The starting design was an antibody Fv modelled against a bacterial DUF952 domain-containing protein. Every structure and every effect on binding described here was predicted by computation, and none was measured.

Target sequence: MRTIYKICDASAWREAEEAGVYRGSADDGRDGFIHFSTAEQLAGTLARHFAGQTGLKLIAVDAEGLGPALRWEPSRGGELFPHLYGELHLGAVTGIRDIATFADGRHDLTEVAL

Starting design: VH: EVQLVQSGAEVKKPGESLKISCKGSGYNFANSQTGWVRQMPGKGLEWMGMIYPANSYTRYSPSFQGQVTISADKSITTAYLQWSSLKASDTAMYYCARASITYDGRRMGPWGQGTLVTVSS VL: DIVMTQTPLSSPVTLGQPASISCRSSQSDPLFDLSYYLSWLQQRPGQPPRLLIYKASTRASGVPDRFSGSGAGTDFTLKISRVEAEDVGVYYCMQTLQEPWTFGGGTKVEIK

This is the structural model for those sequences.
Amino acid sequence: MRTIYKICDASAWREAEEAGVYRGSADDGRDGFIHFSTAEQLAGTLARHFAGQTGLKLIAVDAEGLGPALRWEPSRGGELFPHLYGELHLGAVTGIRDIATFADGRHDLTEVAL
Amino acid sequence: EVQLVQSGAEVKKPGESLKISCKGSGYNFANSQTGWVRQMPGKGLEWMGMIYPANSYTRYSPSFQGQVTISADKSITTAYLQWSSLKASDTAMYYCARASITYDGRRMGPWGQGTLVTVSS
Amino acid sequence: DIVMTQTPLSSPVTLGQPASISCRSSQSDPLFDLSYYLSWLQQRPGQPPRLLIYKASTRASGVPDRFSGSGAGTDFTLKISRVEAEDVGVYYCMQTLQEPWTFGGGTKVEIK
């Protein structure tokens, strides 16, 4: 897998751009690693953890740029998810976009107009 | 003001080594990317690769992988492009440019002034 | 690799008349809009490239408003509404959506 994805709040990402590094969400801090998703896992992640939330960014990351601190670990249910044991330095970021939120709380992963 | 200033023109023979430089100023060099672009005489632009100096994460276009080395020295805000053994086909203009990831889009600019490398017998 | 195809290769233009340059990408991305990663560069004779347009339609600082970019999907256009003598040079489109980053082949704008 070459590209993995982080969903984060737009203000947190703005802070990361200013610092040159993203340190993760509060949930990531409690868990001890930054949670990522594959392209196939994105819809599930949004539905399970972000339903109804607005102001979200989708961050594409080159998994090969993260080195051995990136581990593929099972979640409840056995599916492997990418977990980064460390900070995300912005040099590995390959794309950034907004995620629109529909009125019913679902999210739009198609192309987004700003 | 953001500026990239490159080292001067070089005239070399095949088989010689060469390291050219690109000094950035007026921005956070360590947390921006610096890219290298080749322009062969009379030809278009070719992306060679780039470096993120904060952690030295370096990527190359497949066309240049193993042909050059890209590096940086954060303490003097300088990126480098290096050949261990030049070929006549390396004769070209070489540009560096700032490239960064921001919420306001991804792009290359500003550009350095270019370093002409001439490799001939 | 994403191939960027520019047309025309050469655009001779009468002073004060418009010029239009086309750029087409060989592919798109289901999650990311290529237009956010599409730039136009100007290279005047004997000079380094200069960023003109990024995000398909946003003018870089100091670029005159006679330059405009448009497009969506895989098809993009740079227009110069009234060509001036200083606009002579080669224009490139460029994508930063996927590595390796790639340029179009260039379009030479010249005064006839």
């Amino acid at each position: 897998m070459r590209t993995i994805y982080k969903i984060c709040d737009a203000s947190a990402w703005r802070e990361a751009e200013e610092a040159g590094v993203y340190r993760g969400s509060a949930d990531d801090g409690r868990d001890g690693f930054i949670h990522f998703s594959t392209a196939e896992q994105l819809a599930g992640t949004l539905a399970r953890h972000f339903a109804g939330q607005t102001g979200l960014k989708l961050i594409a990351v080159d998994a090969e740029g993260l080195g051995p601190a990136l581990r593929w670990e099972p979640s409840r249910g056995g599916e492997l998810f990418p977990h980064l044991y460390g900070e995300l330095h912005l040099g590995a970021v390959t794309g950034i976009r907004d995620i629109a939120t529909f009125a019913d709380g679902r999210h739009d992963l198609t192309e987004v107009a700003l | 003001e953001v500026q990239l200033v490159q080292s001067g023109a070089e005239v070399k023979k095949p088989g010689e080594s060469l390291k050219i430089s690109c000094k950035g100023s007026g921005y956070n060099f360590a947390n921006s990317q610096t890219g290298w672009v080749r322009q062969m005489p009379g030809k278009g632009l070719e992306w060679m690769g780039m470096i993120y100096p904060a952690n030295s994460y370096t990527r190359y276009s497949p066309s240049f992988q193993g042909q050059v080395t890209i590096s940086a020295d954060k303490s003097i805000t300088t990126a480098y492009l290096q050949w261990s053994s030049l070929k006549a086909s390396d004769t070209a203009m070489y540009y560096c440019a700032r490239a960064s990831i921001t919420y306001d889009g991804r792009r290359m600019g500003p550009w350095g002034q270019g370093t002409l490398v001439t490799v001939s017998s | 690799d994403i191939v960027m195809t520019q047309t025309p290769l050469s655009s001779p233009v009468t002073l004060g008349q418009p010029a239009s340059i086309s750029c087409r990408s060989s592919q798109s991305d289901p999650l990311f809009d290529l237009s956010y990663y599409l730039s136009w560069l100007q290279q005047r004779p004997g000079q380094p490239p200069r960023l003109l347009i990024y995000k398909a339609s946003t003018r870089a600082s100091g670029v005159p408003d006679r330059f405009s970019g448009s497009g969506a999907g895989t098809d993009f256009t740079l227009k110069i509404s009234r060509v001036e003598a200083e606009d002579v040079g080669v224009y490139y489109c460029m994508q930063t959506l996927q590595e390796p980053w790639t340029f179009g082949g260039g379009t030479k704008v010249e005064i006839k």

Residues are numbered sequentially along each chain, with H: and L: marking the binder's heavy and light chains; target residues have no prefix. CDR-L1 lay against the target's strands, where L:Leu31, L:Phe32 and L:Tyr37 gathered around Tyr5 and the stretch from Gly95 to Arg97. In CDR-H2, H:Tyr52 rested on His89 and Gly91, and H:Tyr57 hydrogen-bonded to Asp62. CDR-H3 reached Glu17 and Thr94.

The first mutant changed H:tyrosine 103 to serine in CDR-H3. The tyrosine had leaned on Glu17 and bonded to it through its own backbone. The predicted effect was large and positive, and this became the running best. Serine kept the backbone bond and also hydrogen-bonded to Glu17 with its hydroxyl, suggesting that a small polar group suited this charged spot better than a ring.

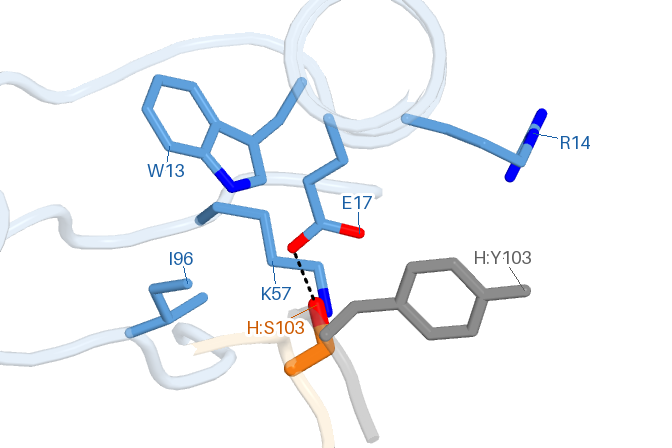
H:tyrosine 103 to serine, with the old side chain in gray, the new one in orange and target residues, including Glu17 and Lys57, in blue. Here and below, any dashes link polar atoms that lie close in one sampled model; the text follows the consensus of the predictions, so the two can differ.

The next mutant combined H:tyrosine 57 to methionine with L:phenylalanine 32 to tyrosine. H:Tyr57 had bonded to Asp62 and touched Glu64 and Gly65, while L:Phe32 had nestled among Tyr5, Leu58, Ala60, Gly95, Ile96 and Arg97. The pair came out far behind in the prediction. No reliable placement of the binder emerged. Removing a hydroxyl beside Asp62 or adding one to a largely nonpolar pocket could each have been responsible.

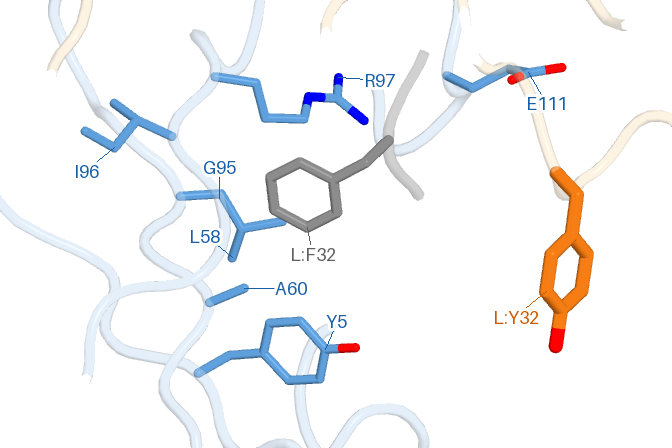
L:phenylalanine 32 to tyrosine, overlaid on the earlier pose near Tyr5, Leu58 and Ala60.

Changing L:tyrosine 37 to arginine replaced a CDR-L1 residue that covered Gly95 and hydrogen-bonded to the Ile96 backbone. This was expected to hurt badly. The complex could not be modelled with confidence, but a flexible, charged side chain was plausibly a poor substitute for a flat ring lying over glycine.

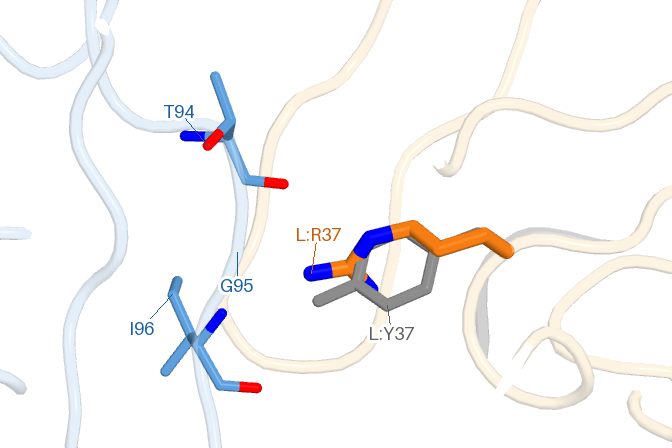
L:tyrosine 37 to arginine, overlaid on the earlier pose beside Thr94, Gly95 and Ile96.

The replacement of H:serine 100 to threonine involved a CDR-H3 position with no consistent target contact. Its predicted effect was negative. Threonine likewise found no steady partner, and L:Glu99 no longer sat near the similarly charged Asp62, which would ordinarily be welcome. The contacts did not explain the result.

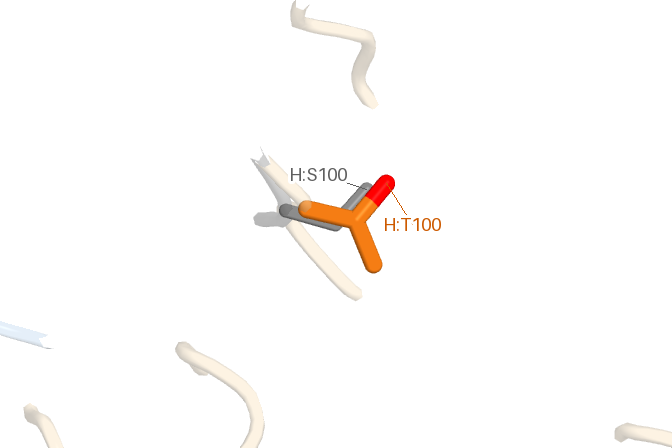
H:serine 100 to threonine, with no target residue near enough to show.

Next door, H:isoleucine 101 to leucine altered a side chain resting on Val93, Thr94 and Gly95. The mutant came out ahead in the prediction and became the running best. Leucine touched Val93, Thr94 and Ile96, and H:Gln33 gained a hydrogen bond to the Gly91 backbone, although H:Tyr52 left His89 and H:Arg106 stopped packing against Thr94. Branching farther from the backbone may have fitted the same hydrophobic bulk better to the strand.

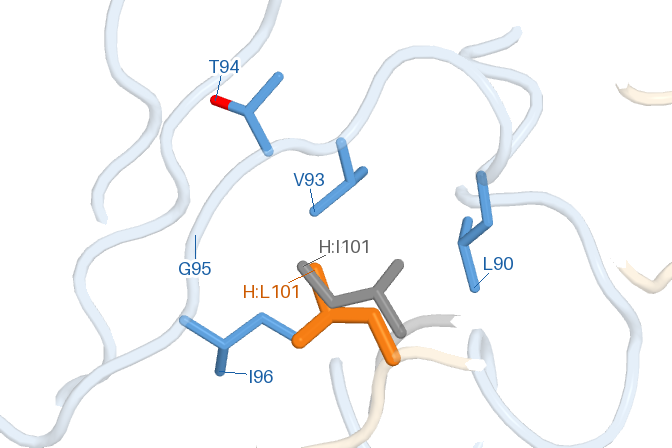
H:isoleucine 101 to leucine beside Val93, Thr94, Gly95 and Ile96.

H:tyrosine 52 to lysine was then paired with L:aspartate 29 to asparagine. The tyrosine had sat against Gly91, and the aspartate, in CDR-L1, had only grazed Glu111. Together they had a strongly negative predicted effect. The binder's position became uncertain. Losing the ring over Gly91 seemed the likelier cause, though neither replacement was tested alone.

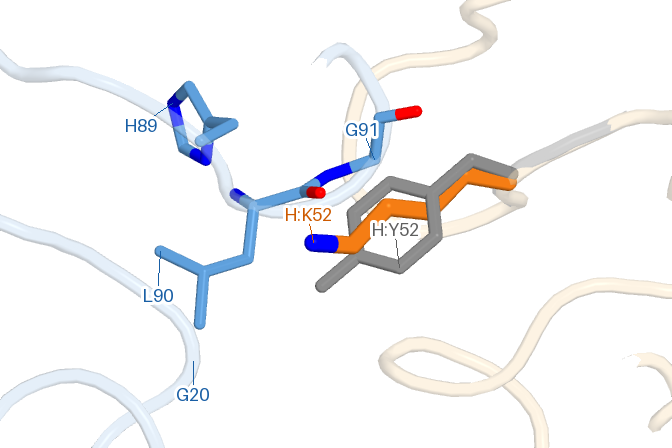
H:tyrosine 52 to lysine, overlaid on the earlier pose near His89, Leu90 and Gly91.

L:aspartate 29 to lysine reversed the charge at that glancing contact with Glu111. The prediction was essentially unchanged, and the running best stood. Lysine also only brushed Glu111. Elsewhere, L:Leu31 reached Leu58, L:Asp33 was no longer close to Glu111, and H:Arg106 lost a bond to the Thr94 backbone. The position was probably too peripheral for its charge to matter.

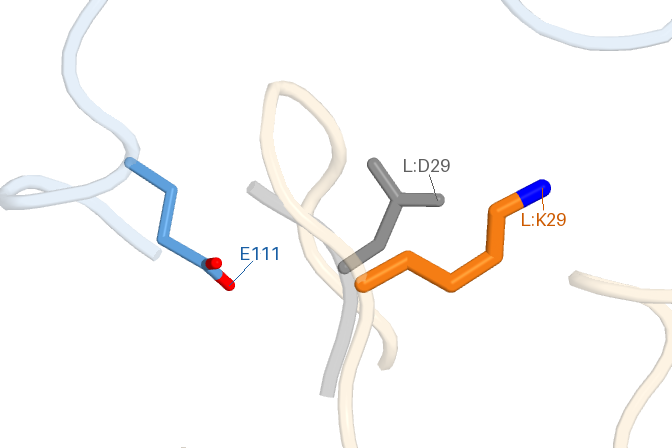
L:aspartate 29 to lysine near Glu111.

In CDR-L3, L:glutamate 99 to tryptophan enlarged a residue that touched Met1. The mutant came out level in the prediction and was not kept. Tryptophan still touched Met1, while H:Tyr52 gained a bond to the Gly20 backbone and H:Tyr57 lost its packing against Asp62. The target's N-terminus apparently offered little to a larger side chain.

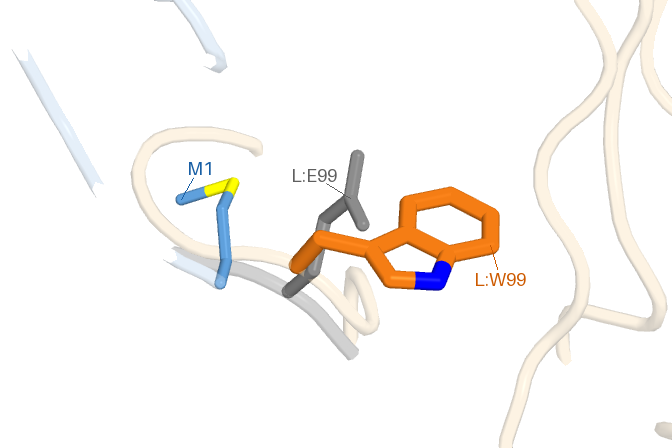
L:glutamate 99 to tryptophan beside Met1.

Another mutant joined H:asparagine 31 to arginine with H:tyrosine 52 to asparagine. H:Asn31, in CDR-H1, had skimmed Ala19 and Gly20, and H:Tyr52 had rested on Gly91. The prediction put it far behind the running best. Yet the arginine bonded to the Ala19 backbone and lay against Gly20, and the new asparagine still met Gly91, so the contacts gave no clear explanation. Both mutants lacking H:Tyr52 fared poorly, which implicated its ring without isolating it.

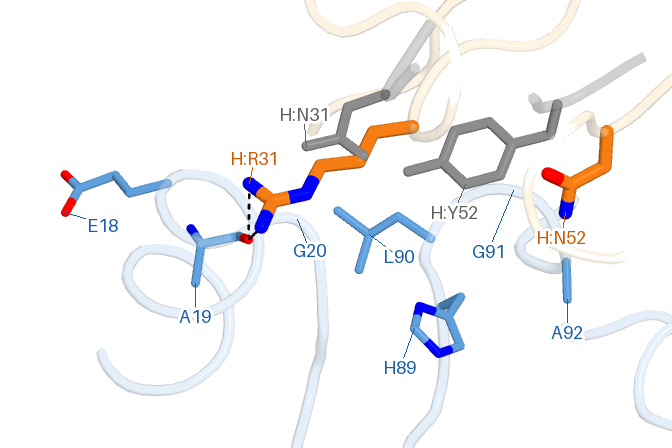
H:tyrosine 52 to asparagine and H:asparagine 31 to arginine near Ala19, Gly20 and Gly91.

L:phenylalanine 32 to tyrosine was then made alone, in the pocket lined by Tyr5, Leu58, Ala60 and Gly95 through Arg97. It was expected to hurt greatly. The ring kept most of its neighbours but exchanged packing against Leu58 for a hydrogen bond to that residue's backbone, and H:Tyr52 regained His89. Burying a hydroxyl probably cost more than the bond repaid. This replacement could thus have accounted for the earlier result with H:Met57, leaving the methionine's own effect unknown.

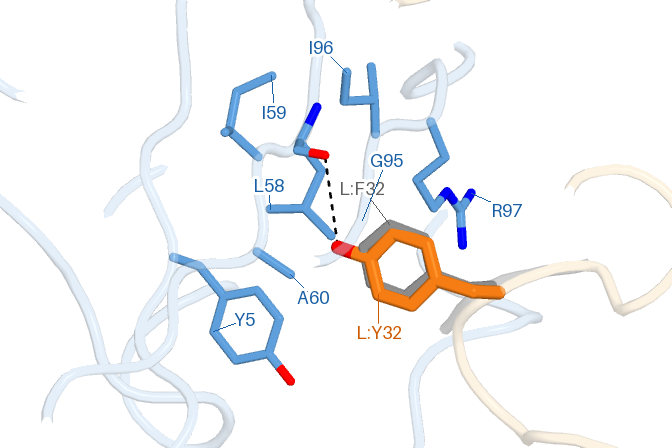
L:phenylalanine 32 to tyrosine among Tyr5, Leu58, Ala60 and Ile96.

H:serine 103 to tyrosine restored the starting residue where serine was by then hydrogen-bonding to both Glu17 and Lys57. The predicted effect was negative, so serine stayed. Tyrosine lay against Glu17 and kept the backbone bond but lost the side-chain bonds, again suggesting that a short polar residue fitted better.

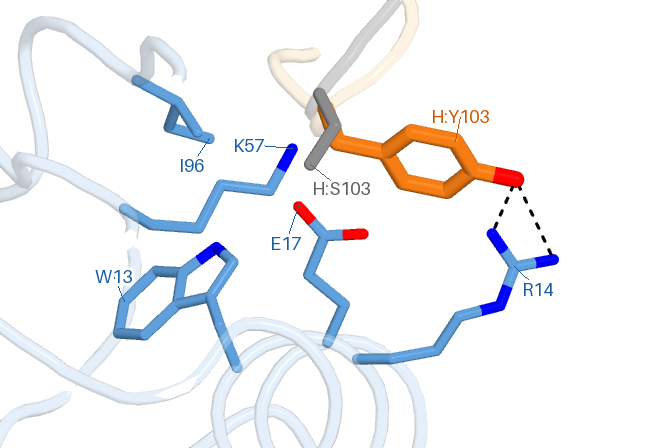
H:serine 103 to tyrosine beside Glu17 and Lys57.

Within CDR-H3, H:serine 100 to threonine was combined with H:arginine 106 to tryptophan. The serine had no lasting target contact, and the arginine had bonded to the Thr94 backbone. This pair was expected to help, and both replacements entered the running best. Tryptophan preserved the Thr94 bond, while threonine still had no regular partner. H:Arg59 gained a bond to the Gly91 backbone and L:Leu31 reached Ala39, whereas H:Ser103 lost its bonds to Glu17 and H:Tyr57 its packing against Asp62. Since threonine alone had come out behind, the rigid indole was the likelier contributor, but it was never tested separately and the background had changed.

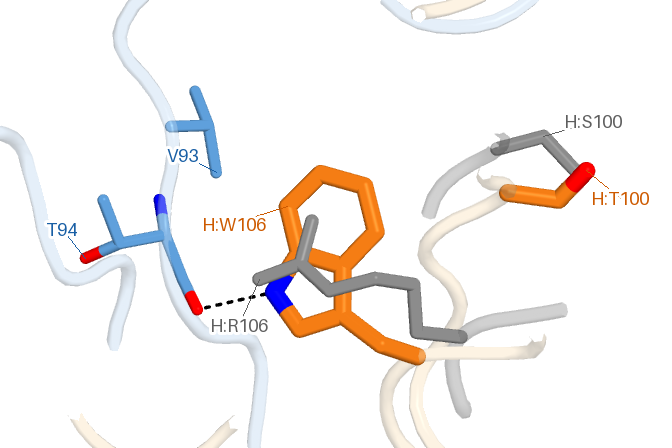
H:arginine 106 to tryptophan and H:serine 100 to threonine, shown with Val93 and Thr94.

H:leucine 101 to threonine shortened a side chain that now stretched along Val93, Thr94, Gly95 and Ile96. It fell behind in the prediction. Threonine scarcely reached Ile96, and the bonds from H:Gln33 to Gly91 and from H:Ser103 to Lys57 disappeared. New contacts by H:Asn31 and H:Tyr52 apparently could not make up for the lost hydrophobic cover.

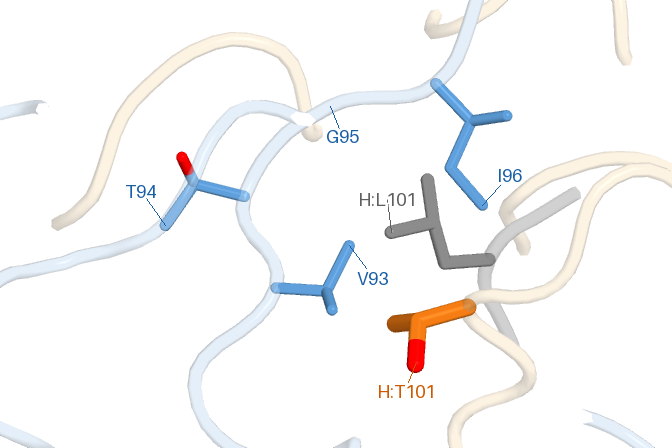
H:leucine 101 to threonine beside Val93, Thr94, Gly95 and Ile96.

In CDR-H1, H:glutamine 33 to tryptophan replaced an amide that bonded to the Gly91 backbone. The predicted effect was negative. Tryptophan kept that bond and pressed against Leu90 and Gly91, but H:Tyr57 lost Glu64 and L:Glu99 lost Met1. The extra bulk may have nudged neighbouring loops out of place.

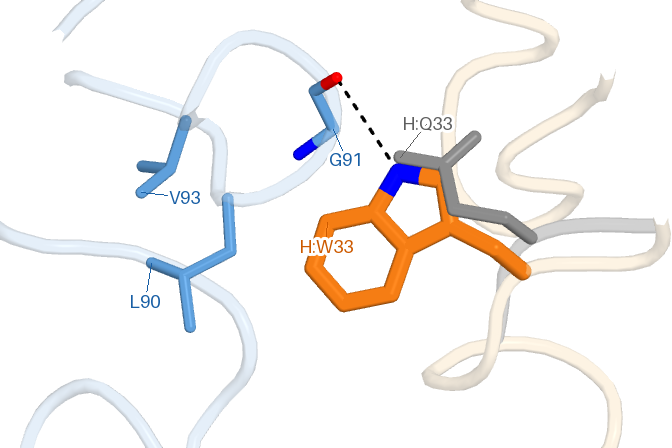
H:glutamine 33 to tryptophan near Leu90, Gly91 and Val93.

The best design overall carried H:serine 100 to threonine, H:isoleucine 101 to leucine, H:tyrosine 103 to serine and H:arginine 106 to tryptophan, all in CDR-H3. It came out far ahead of the start in the prediction, with a confidently modelled interface.

Final design: VH: EVQLVQSGAEVKKPGESLKISCKGSGYNFANSQTGWVRQMPGKGLEWMGMIYPANSYTRYSPSFQGQVTISADKSITTAYLQWSSLKASDTAMYYCARATLTSDGWRMGPWGQGTLVTVSS VL: DIVMTQTPLSSPVTLGQPASISCRSSQSDPLFDLSYYLSWLQQRPGQPPRLLIYKASTRASGVPDRFSGSGAGTDFTLKISRVEAEDVGVYYCMQTLQEPWTFGGGTKVEIK

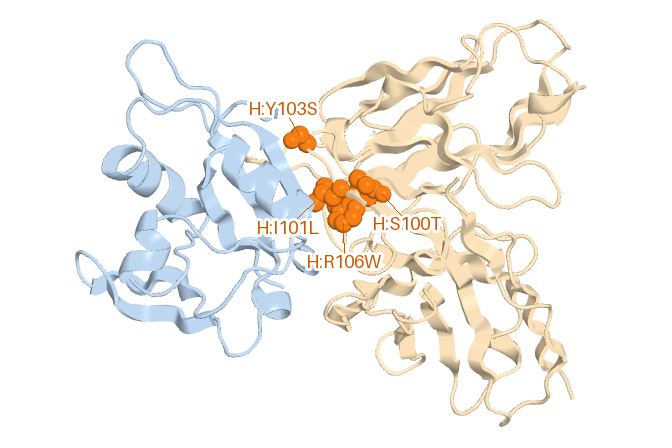
The whole final complex, with the target in pale blue, the binder in pale orange and side chains that differ from the start as orange spheres.

The predictions favored a binder that covered the target from Gly91 to Arg97 with well-fitted nonpolar surfaces and hydrogen bonds to its backbone. On the light chain, that meant phenylalanine at L:32 in the pocket by Tyr5, Leu58 and Ala60, and tyrosine at L:37 over Gly95. On the heavy chain, it meant leucine at H:101, a small hydroxyl-bearing residue at H:103 near Lys57, glutamine at H:33 and, alongside H:Thr100, tryptophan at H:106 bonding to Thr94. The tyrosines at H:52 and H:57 seemed worth keeping, although they were only changed in double mutants. L:29 and L:99 each tolerated a very different side chain without gain. The predictions argued against a hydroxyl on the L:32 ring, arginine at L:37, a short polar residue at H:101, threonine at H:100 on its own, and bulky aromatics at H:33 or H:103.